Nanobody design against a Candidatus Omnitrophota cytotoxin

The starting design is a nanobody (VHH) with this sequence: QVQLVESGGRLVQTGGSLRLSCAASGDISSLDMLGWFRQAPGKEREFVAAIFEILDITYYADSVAGRFTISRDNAKNTVALQMNSLKPEDTAIYYCAADNVLTLSDEYRYWGQGTQVTVSS

Its target is a cytotoxin, or possibly one domain of it, from unclassified Candidatus Omnitrophota: MIKRIILADPLKKKLKDKKALPQQVKEKFCWCIERLFENDNRPSLRNKKIQGTENYWEFSITMNYRCVYRKDQDTAFILEIGKHEDVF

Predicted complex (target, then binder):
């Protein structure tokens, strides 16, 4: 169960920037954060461990955006919010 | 270093209203959460309300939702708690708290000294 959430500094800047993320994504992100505090894994959160990593996890914010975080005991370190289908 | 100073606690009648204020100073630019906790005699300290600074989103304990409002003051370094429809059960020492970590637990890093709120019948 997650009791504490730490946002990486680049993510904080991205959240403060009015143009970096759609407002719908920011609002849904807050909903997802509340679910992390209240509940275990819900299917709609799509919370899953990233294969081949030490403790990196991801959940879907929307159909197009996901959140990547590292979990250590009861703490989640939120690293990134980005598109599922980024291209070079 | 962050310093928090509460004010506004006093005796009020049941059904009355009260506004608490918390002034923050020091290295406050790194804070992510600002909020209020309370502790009644013989009980554990409990969460009341908080603001997540980056998105300006508020959280409330179920026991106070709809009656209390947390807000930023015009001074921007001040957070307030407007308490309406007060009940004797709201009697407690109210603490301002802040952290650079998002949590609804009482494991905040910075705490004020507390201000006493007493609600009489």
């Amino acid at each position: 169960m997650i009791k504490r959430i730490i946002l990486a500094d680049p993510l904080k800047k991205k959240l403060k920037d009015k143009k970096a993320l759609p407002q719908q994504v920011k609002e849904k992100f807050c909903w997802c954060i509340e679910r992390l505090f209240e509940n275990d894994n819900r299917p709609s959160l799509r919370n899953k461990k990233i294969q081949g990593t030490e403790n990196y996890w991801e959940f879907s914010i929307t159909m197009n955006y996901r959140c990547v975080y590292r979990k250590d005991q009861d703490t989640a370190f939120i690293l990134e919010i980005g598109k599922h289908e980024d291209v070079f | 270093q962050v310093q928090l100073v509460e004010s506004g606690g006093r005796l009020v009648q049941t059904g009355g209203s009260l506004r608490l204020s918390c002034a923050a100073s020091g290295d406050i630019s790194s804070l992510d959460m600002l909020g209020w906790f309370r502790q009644a005699p013989g009980k554990e300290r409990e969460f009341v309300a908080a603001i997540f600074e980056i998105l300006d989103i508020t959280y409330y304990a179920d026991s106070v939702a709809g009656r209390f409002t947390i807000s930023r003051d015009n001074a921007k370094n001040t957070v307030a708690l407007q308490m309406n429809s007060l009940k004797p059960e709201d009697t407690a020492i109210y603490y301002c708290a802040a952290d650079n970590v998002l949590t609804l637990s009482d494991e905040y890093r910075y705490w004020g000294q507390g201000t006493q709120v007493t609600v009489s019948s």

Every structure and outcome here is computed rather than measured. Numbering is sequential along each chain and follows no antibody scheme.

The binder's CDR3 lies along the target's Arg4 to Leu7 strand, where binder Leu102 pairs backbones with target Ile5. CDR2 covers a helical surface that includes target Leu15, Cys30 and Glu34. Salt bridges join binder Asp32 to target Lys12 and binder Glu107 to target Arg4. All swaps are in the binder, each made on the current lead, the best design so far.

Mutant 1. Glutamine goes in place of Ser29, a CDR1 residue with no lasting target contact. For this variant, binding probably persists unchanged, and the swap is set aside. Glutamine finds no partner either, which likely explains the result.

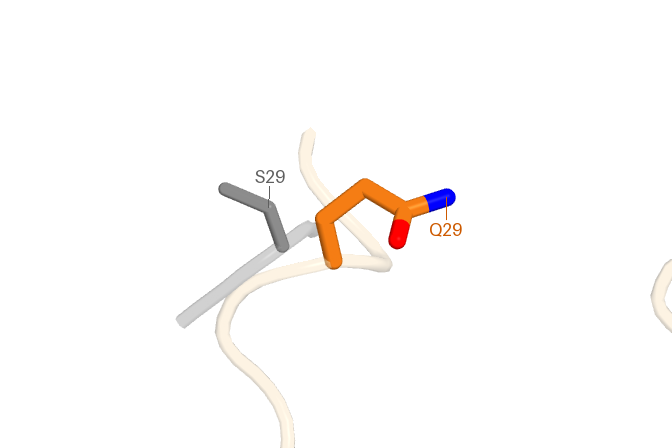
Glutamine (orange) in place of Ser29 (gray), with no target residue (blue in other close-ups) near enough to draw. The close-ups each come from a single predicted structure, whose polar contacts are dashed; the text counts only contacts that most of the models share.

Mutant 2. Aspartate in place of Glu107 shortens the CDR3 acid that pairs with target Arg4. Effect on affinity: none expected, so the current lead stays. Asp107 only grazes the arginine, and binder Tyr59 moves from target Glu34 to Phe37. This salt bridge seems dispensable.

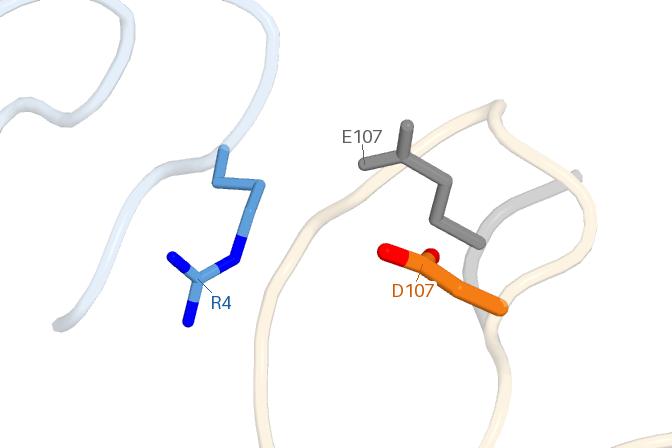
Aspartate in place of Glu107, with target Arg4.

Mutant 3. Glutamine goes in place of both Asp32, the partner of target Lys12, and Ile54, which rests on target Lys12, Leu15 and Lys16. The pair is a large predicted loss for binding and is dropped. No reliable pose emerges. Losing the charge, the hydrophobic packing or both could be responsible.

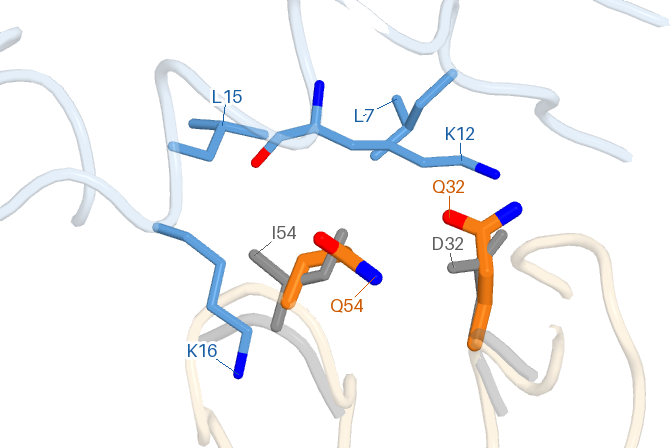
Glutamines in place of Asp32 and Ile54, with target Leu7, Lys12, Leu15 and Lys16.

Mutant 4. Valine goes in place of Leu34, off the interface in CDR1, and glycine in place of Val101, which lies against target Arg4 and Ile6. The short version: likely no change, and neither is kept. Gly101 only skims the strand, but binder Asp99 now pairs with target Arg4, while binder Glu107 gains bonds to target Lys3 and Arg4. These may offset the lost packing.

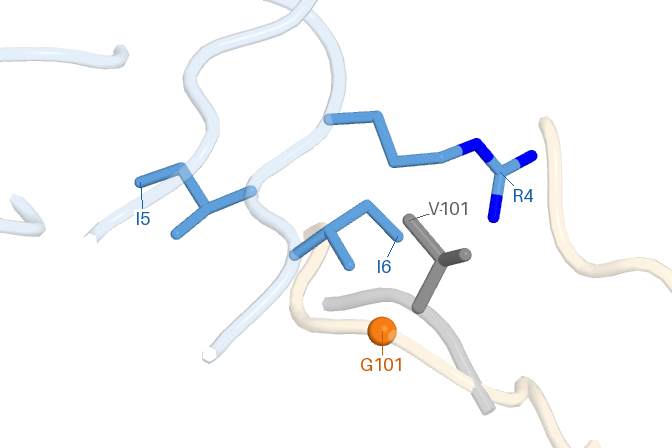
Glycine in place of Val101, with target Arg4, Ile5 and Ile6.

Mutant 5. Methionine goes in place of Phe52, which covers target Leu7, and asparagine in place of Thr103, which hydrogen-bonds to the target's Lys3 backbone and leans on its Arg4. Predicted affinity reads flat, and the current lead stays. Met52 merely brushes target Phe37, and Asn103 keeps only the arginine contact. New packing of binder Leu104 against target Phe37 may compensate.

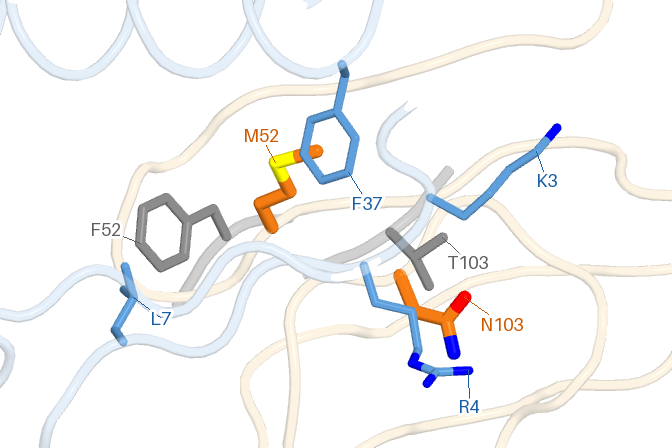
Methionine in place of Phe52 and asparagine in place of Thr103, with target Lys3, Arg4, Leu7 and Phe37.

Mutant 6. At the same two strand-contacting positions, histidine goes in place of Phe52 and alanine in place of Thr103. We'd expect binding on par with the current lead's, so neither is kept. Both new residues touch the target only lightly. Binder Tyr59 leaves target Glu34, while binder Leu55 gains target Leu7 and Phe29, perhaps evening things out.

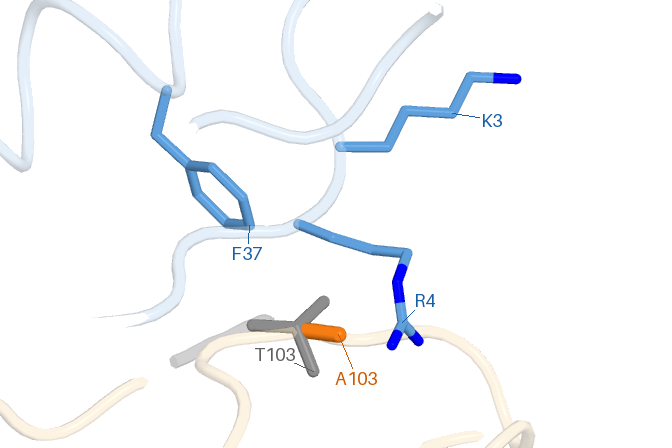
Alanine in place of Thr103, with target Lys3, Arg4 and Phe37.

Mutant 7. Valine goes in place of Tyr59, which rests on target Glu34, and phenylalanine in place of Thr103, beside target Lys3 and Arg4. Binding probably deteriorates sharply, and the pair is dropped. The binder cannot be placed with confidence. A ring may be too bulky at 103, though this mutant cannot separate the two swaps.

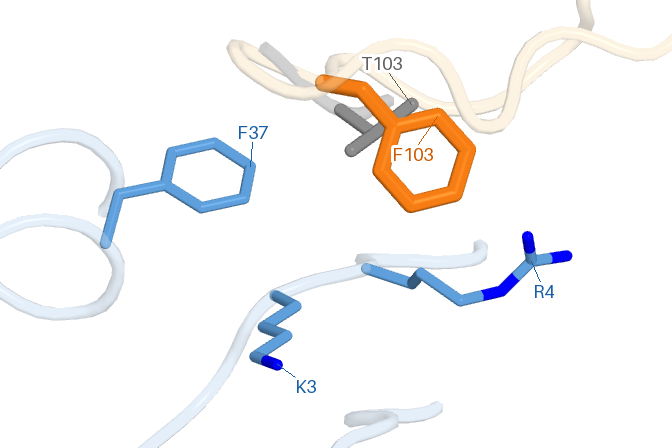
Phenylalanine in place of Thr103, laid onto the earlier design's pose, with target Lys3, Arg4 and Phe37.

Mutant 8. Isoleucine goes in place of Leu102, which contacts target Ile5 and Leu7, and threonine in place of Glu107, the partner of target Arg4. Predicted effect on affinity: beneficial, making this the current lead. Ile102 keeps the backbone bond and both contacts and adds target Phe37, while Thr107 has no steady partner. The branched side chain may fit this hydrophobic patch better, but neither swap is tested alone.

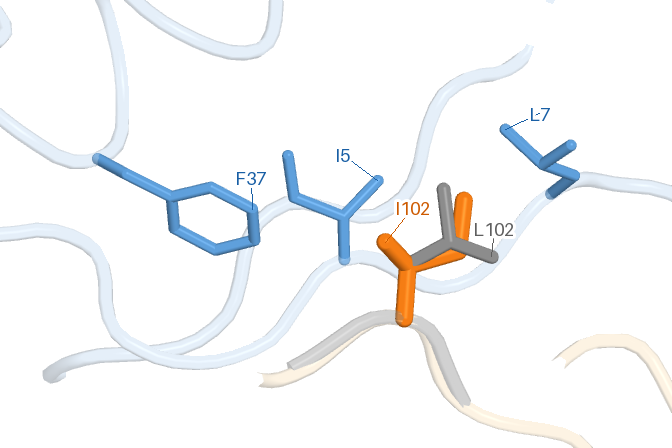
Isoleucine in place of Leu102, with target Ile5, Leu7 and Phe37.

Mutant 9. Histidine in place of Phe52, over target Leu7, now comes by itself. It is a predicted gain for binding and is carried forward. His52 hardly reaches that leucine, and binder Ile102 loses it, but binder Leu55 shifts from target Lys26 onto Leu7 and Phe29. The smaller ring may let CDR2 settle more snugly. Mutant 6 shows similar Leu55 packing without a gain, so the benefit seems to depend on the surrounding sequence.

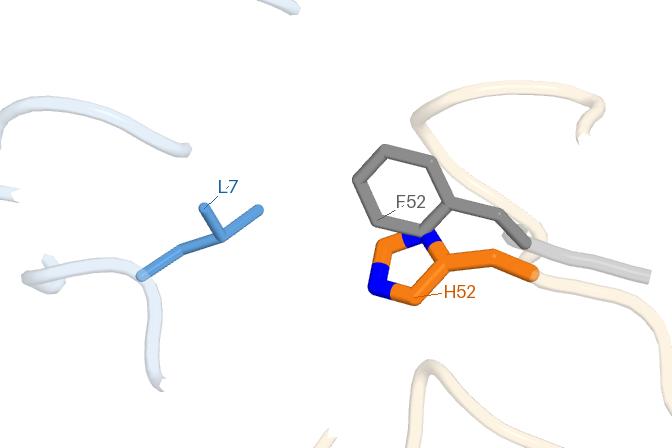
Histidine in place of Phe52, with target Leu7.

Mutant 10. Tyrosine goes in place of Thr103, which hydrogen-bonds to the target's Lys3 backbone. In short: likely far worse binding, and the swap is dropped. No dependable pose is found. Since asparagine and alanine are tolerated without that bond, aromatic bulk is the likelier cause, consistent with mutant 7.

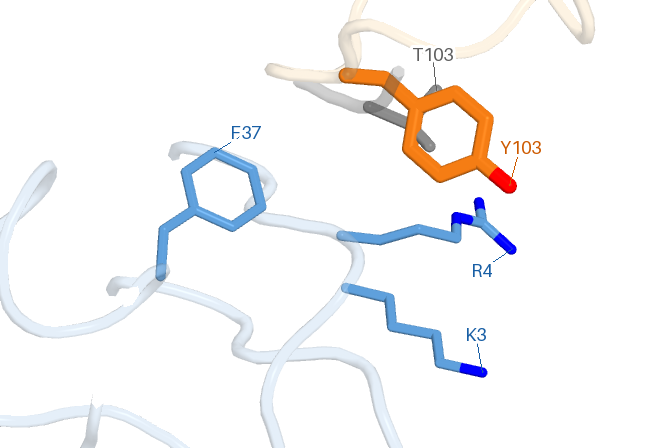
Tyrosine in place of Thr103, with target Lys3, Arg4 and Phe37.

Mutant 11. Serine goes in place of Ile57, which touches target Cys30 and Glu34, and aspartate in place of Val101, against target Arg4 and Ile6. Predicted affinity reads up, and both join the current lead. Ser57 retains the cysteine contact. Asp101 keeps valine's packing and forms a salt bridge with target Arg4, as does binder Asp99. Charge pairing plausibly drives the gain, although serine may contribute.

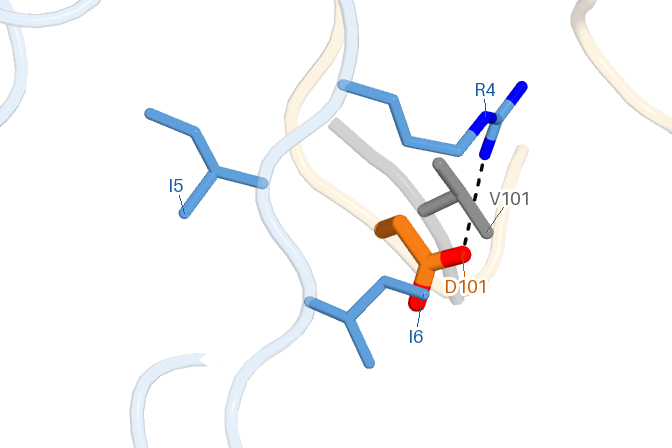
Aspartate in place of Val101, with target Arg4, Ile5 and Ile6.

Mutant 12. Phenylalanine goes in place of Leu104, which just brushes target Lys3. We'd expect binding to match that of the current lead, which stays. The ring reaches target Phe37, but binder Ser57 loses target Cys30 and binder Ile102 has no hold on target Leu7, suggesting an even trade.

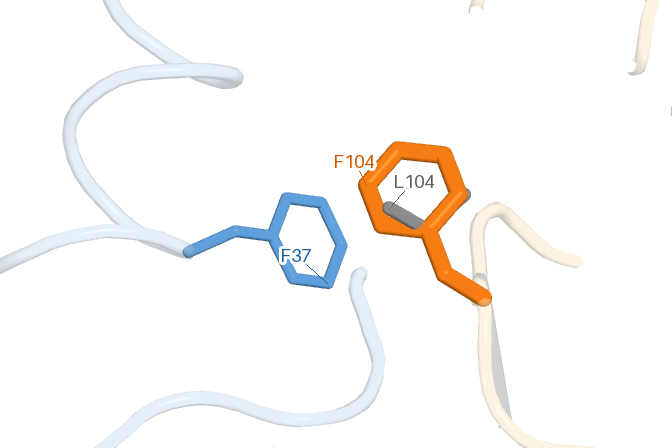
Phenylalanine in place of Leu104, with target Phe37.

Mutant 13. Valine goes in place of the noncontacting Leu34, and glycine in place of Asp101, which engages target Arg4 and Ile6. Binding probably deteriorates, and both are dropped. Glycine gives up the salt bridge and most of the packing. The same residues are neutral in mutant 4, where glycine replaces valine, so losing the aspartate is the likely cost.

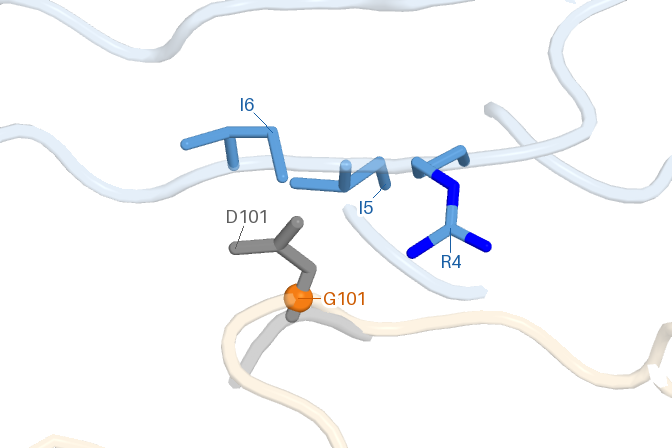
Glycine in place of Asp101, with target Arg4, Ile5 and Ile6.

Mutant 14. Tryptophan goes in place of Tyr59, on target Glu34, and asparagine in place of Asp99, paired with target Arg4. Expected effect on affinity: detrimental, so neither is kept. Trp59 moves to target Phe37, Asn99 disengages, and binder Leu55 loses target Leu15. Either the missing charge or the rearranged CDR2 could account for it.

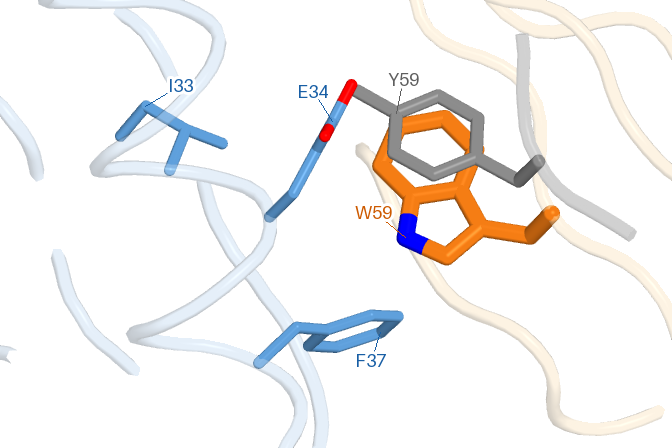
Tryptophan in place of Tyr59, with target Ile33, Glu34 and Phe37.

Mutant 15. Valine goes in place of Leu55, nestled among target Leu15, Phe29 and Cys30, and aspartate in place of Ile102, on target Ile5, Leu7 and Phe37. The pair is a large modelled loss for binding and is dropped. The binder shifts, losing the backbone pairing at 102 and the salt bridge from its Asp101. Val55 still finds hydrophobic partners, so suspicion falls mainly on placing a charge against the nonpolar patch.

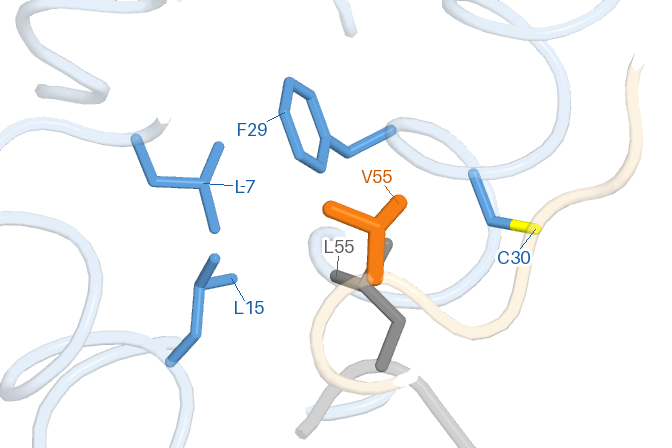
Valine in place of Leu55, with target Leu7, Leu15, Phe29 and Cys30.

Mutant 16. Serine goes in place of Asn100, which grazes target Lys12, and glycine in place of Asp101, on target Arg4 and Ile6. The short version: likely worse binding, so the current lead stays. Ser100 keeps the faint contact, while Gly101 only skims the strand. As in mutant 13, the missing aspartate is the probable cause.

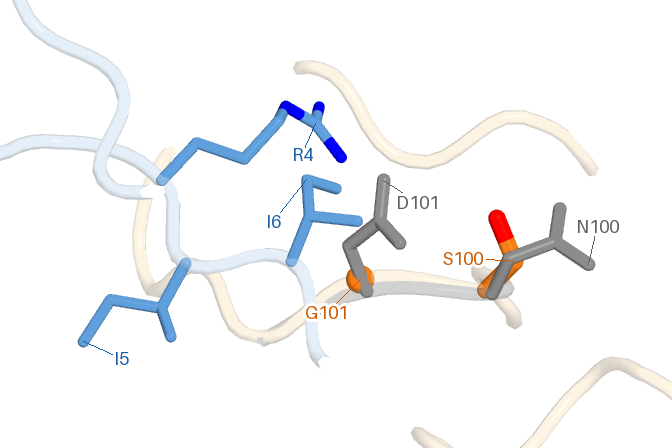
Serine in place of Asn100 and glycine in place of Asp101, with target Arg4, Ile5 and Ile6.

Mutant 17. Tyrosine goes in place of Asp101, salt-bridged to target Arg4, and valine in place of Leu104, lightly touching target Lys3. Predicted affinity reads down, and both are dropped. Tyr101 preserves the packing without the salt bridge, and Val104 reaches target Phe37, while CDR2 loses contacts on the helical surface. Packing alone seems a poor substitute for the charge, though valine may share the blame.

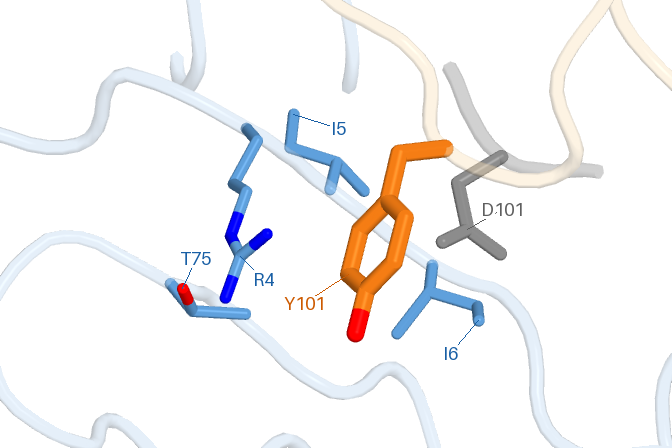
Tyrosine in place of Asp101, with target Arg4, Ile5, Ile6 and Thr75.

The best design overall is mutant 11, which carries His52, Ser57, Asp101, Ile102 and Thr107. It is predicted to bind far better than the start, with a confidently modelled interface.

Final sequence: QVQLVESGGRLVQTGGSLRLSCAASGDISSLDMLGWFRQAPGKEREFVAAIHEILDSTYYADSVAGRFTISRDNAKNTVALQMNSLKPEDTAIYYCAADNDITLSDTYRYWGQGTQVTVSS

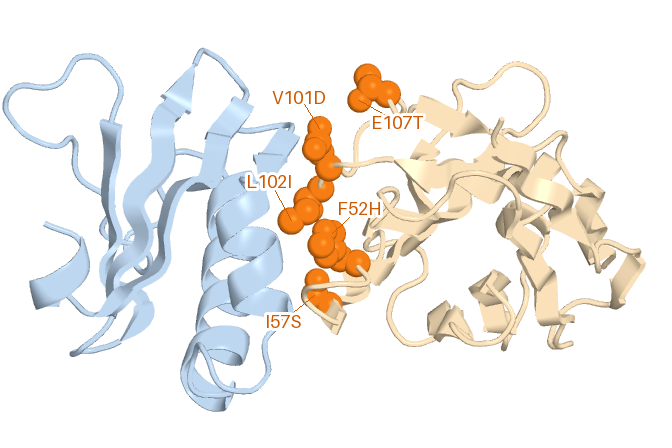
The final complex, with the target pale blue, the binder pale orange and side chains that differ from the start as orange spheres.

The predictions favor a CDR3 that pairs backbones with target Ile5 and sets a hydrophobic side chain at 102, such as isoleucine, against target Ile5, Leu7 and Phe37. They also favor acids at binder positions 99 and 101 around target Arg4, to which binder Thr107 hydrogen-bonds in the final model. Binder position 103 is best kept small, with threonine able to bond to the target's Lys3 backbone.

On the helical surface, the favored design places aliphatic Ile54 and Leu55 around target Leu15, with histidine at 52, serine at 57 and tyrosine at 59, while its Asp32 pairs with target Lys12. The predictions argue against aromatics at binder position 103 and against removing the acid at 101. On the evidence of paired swaps, they also discourage a charge at 102 and giving up binder Asp32 and Ile54 together.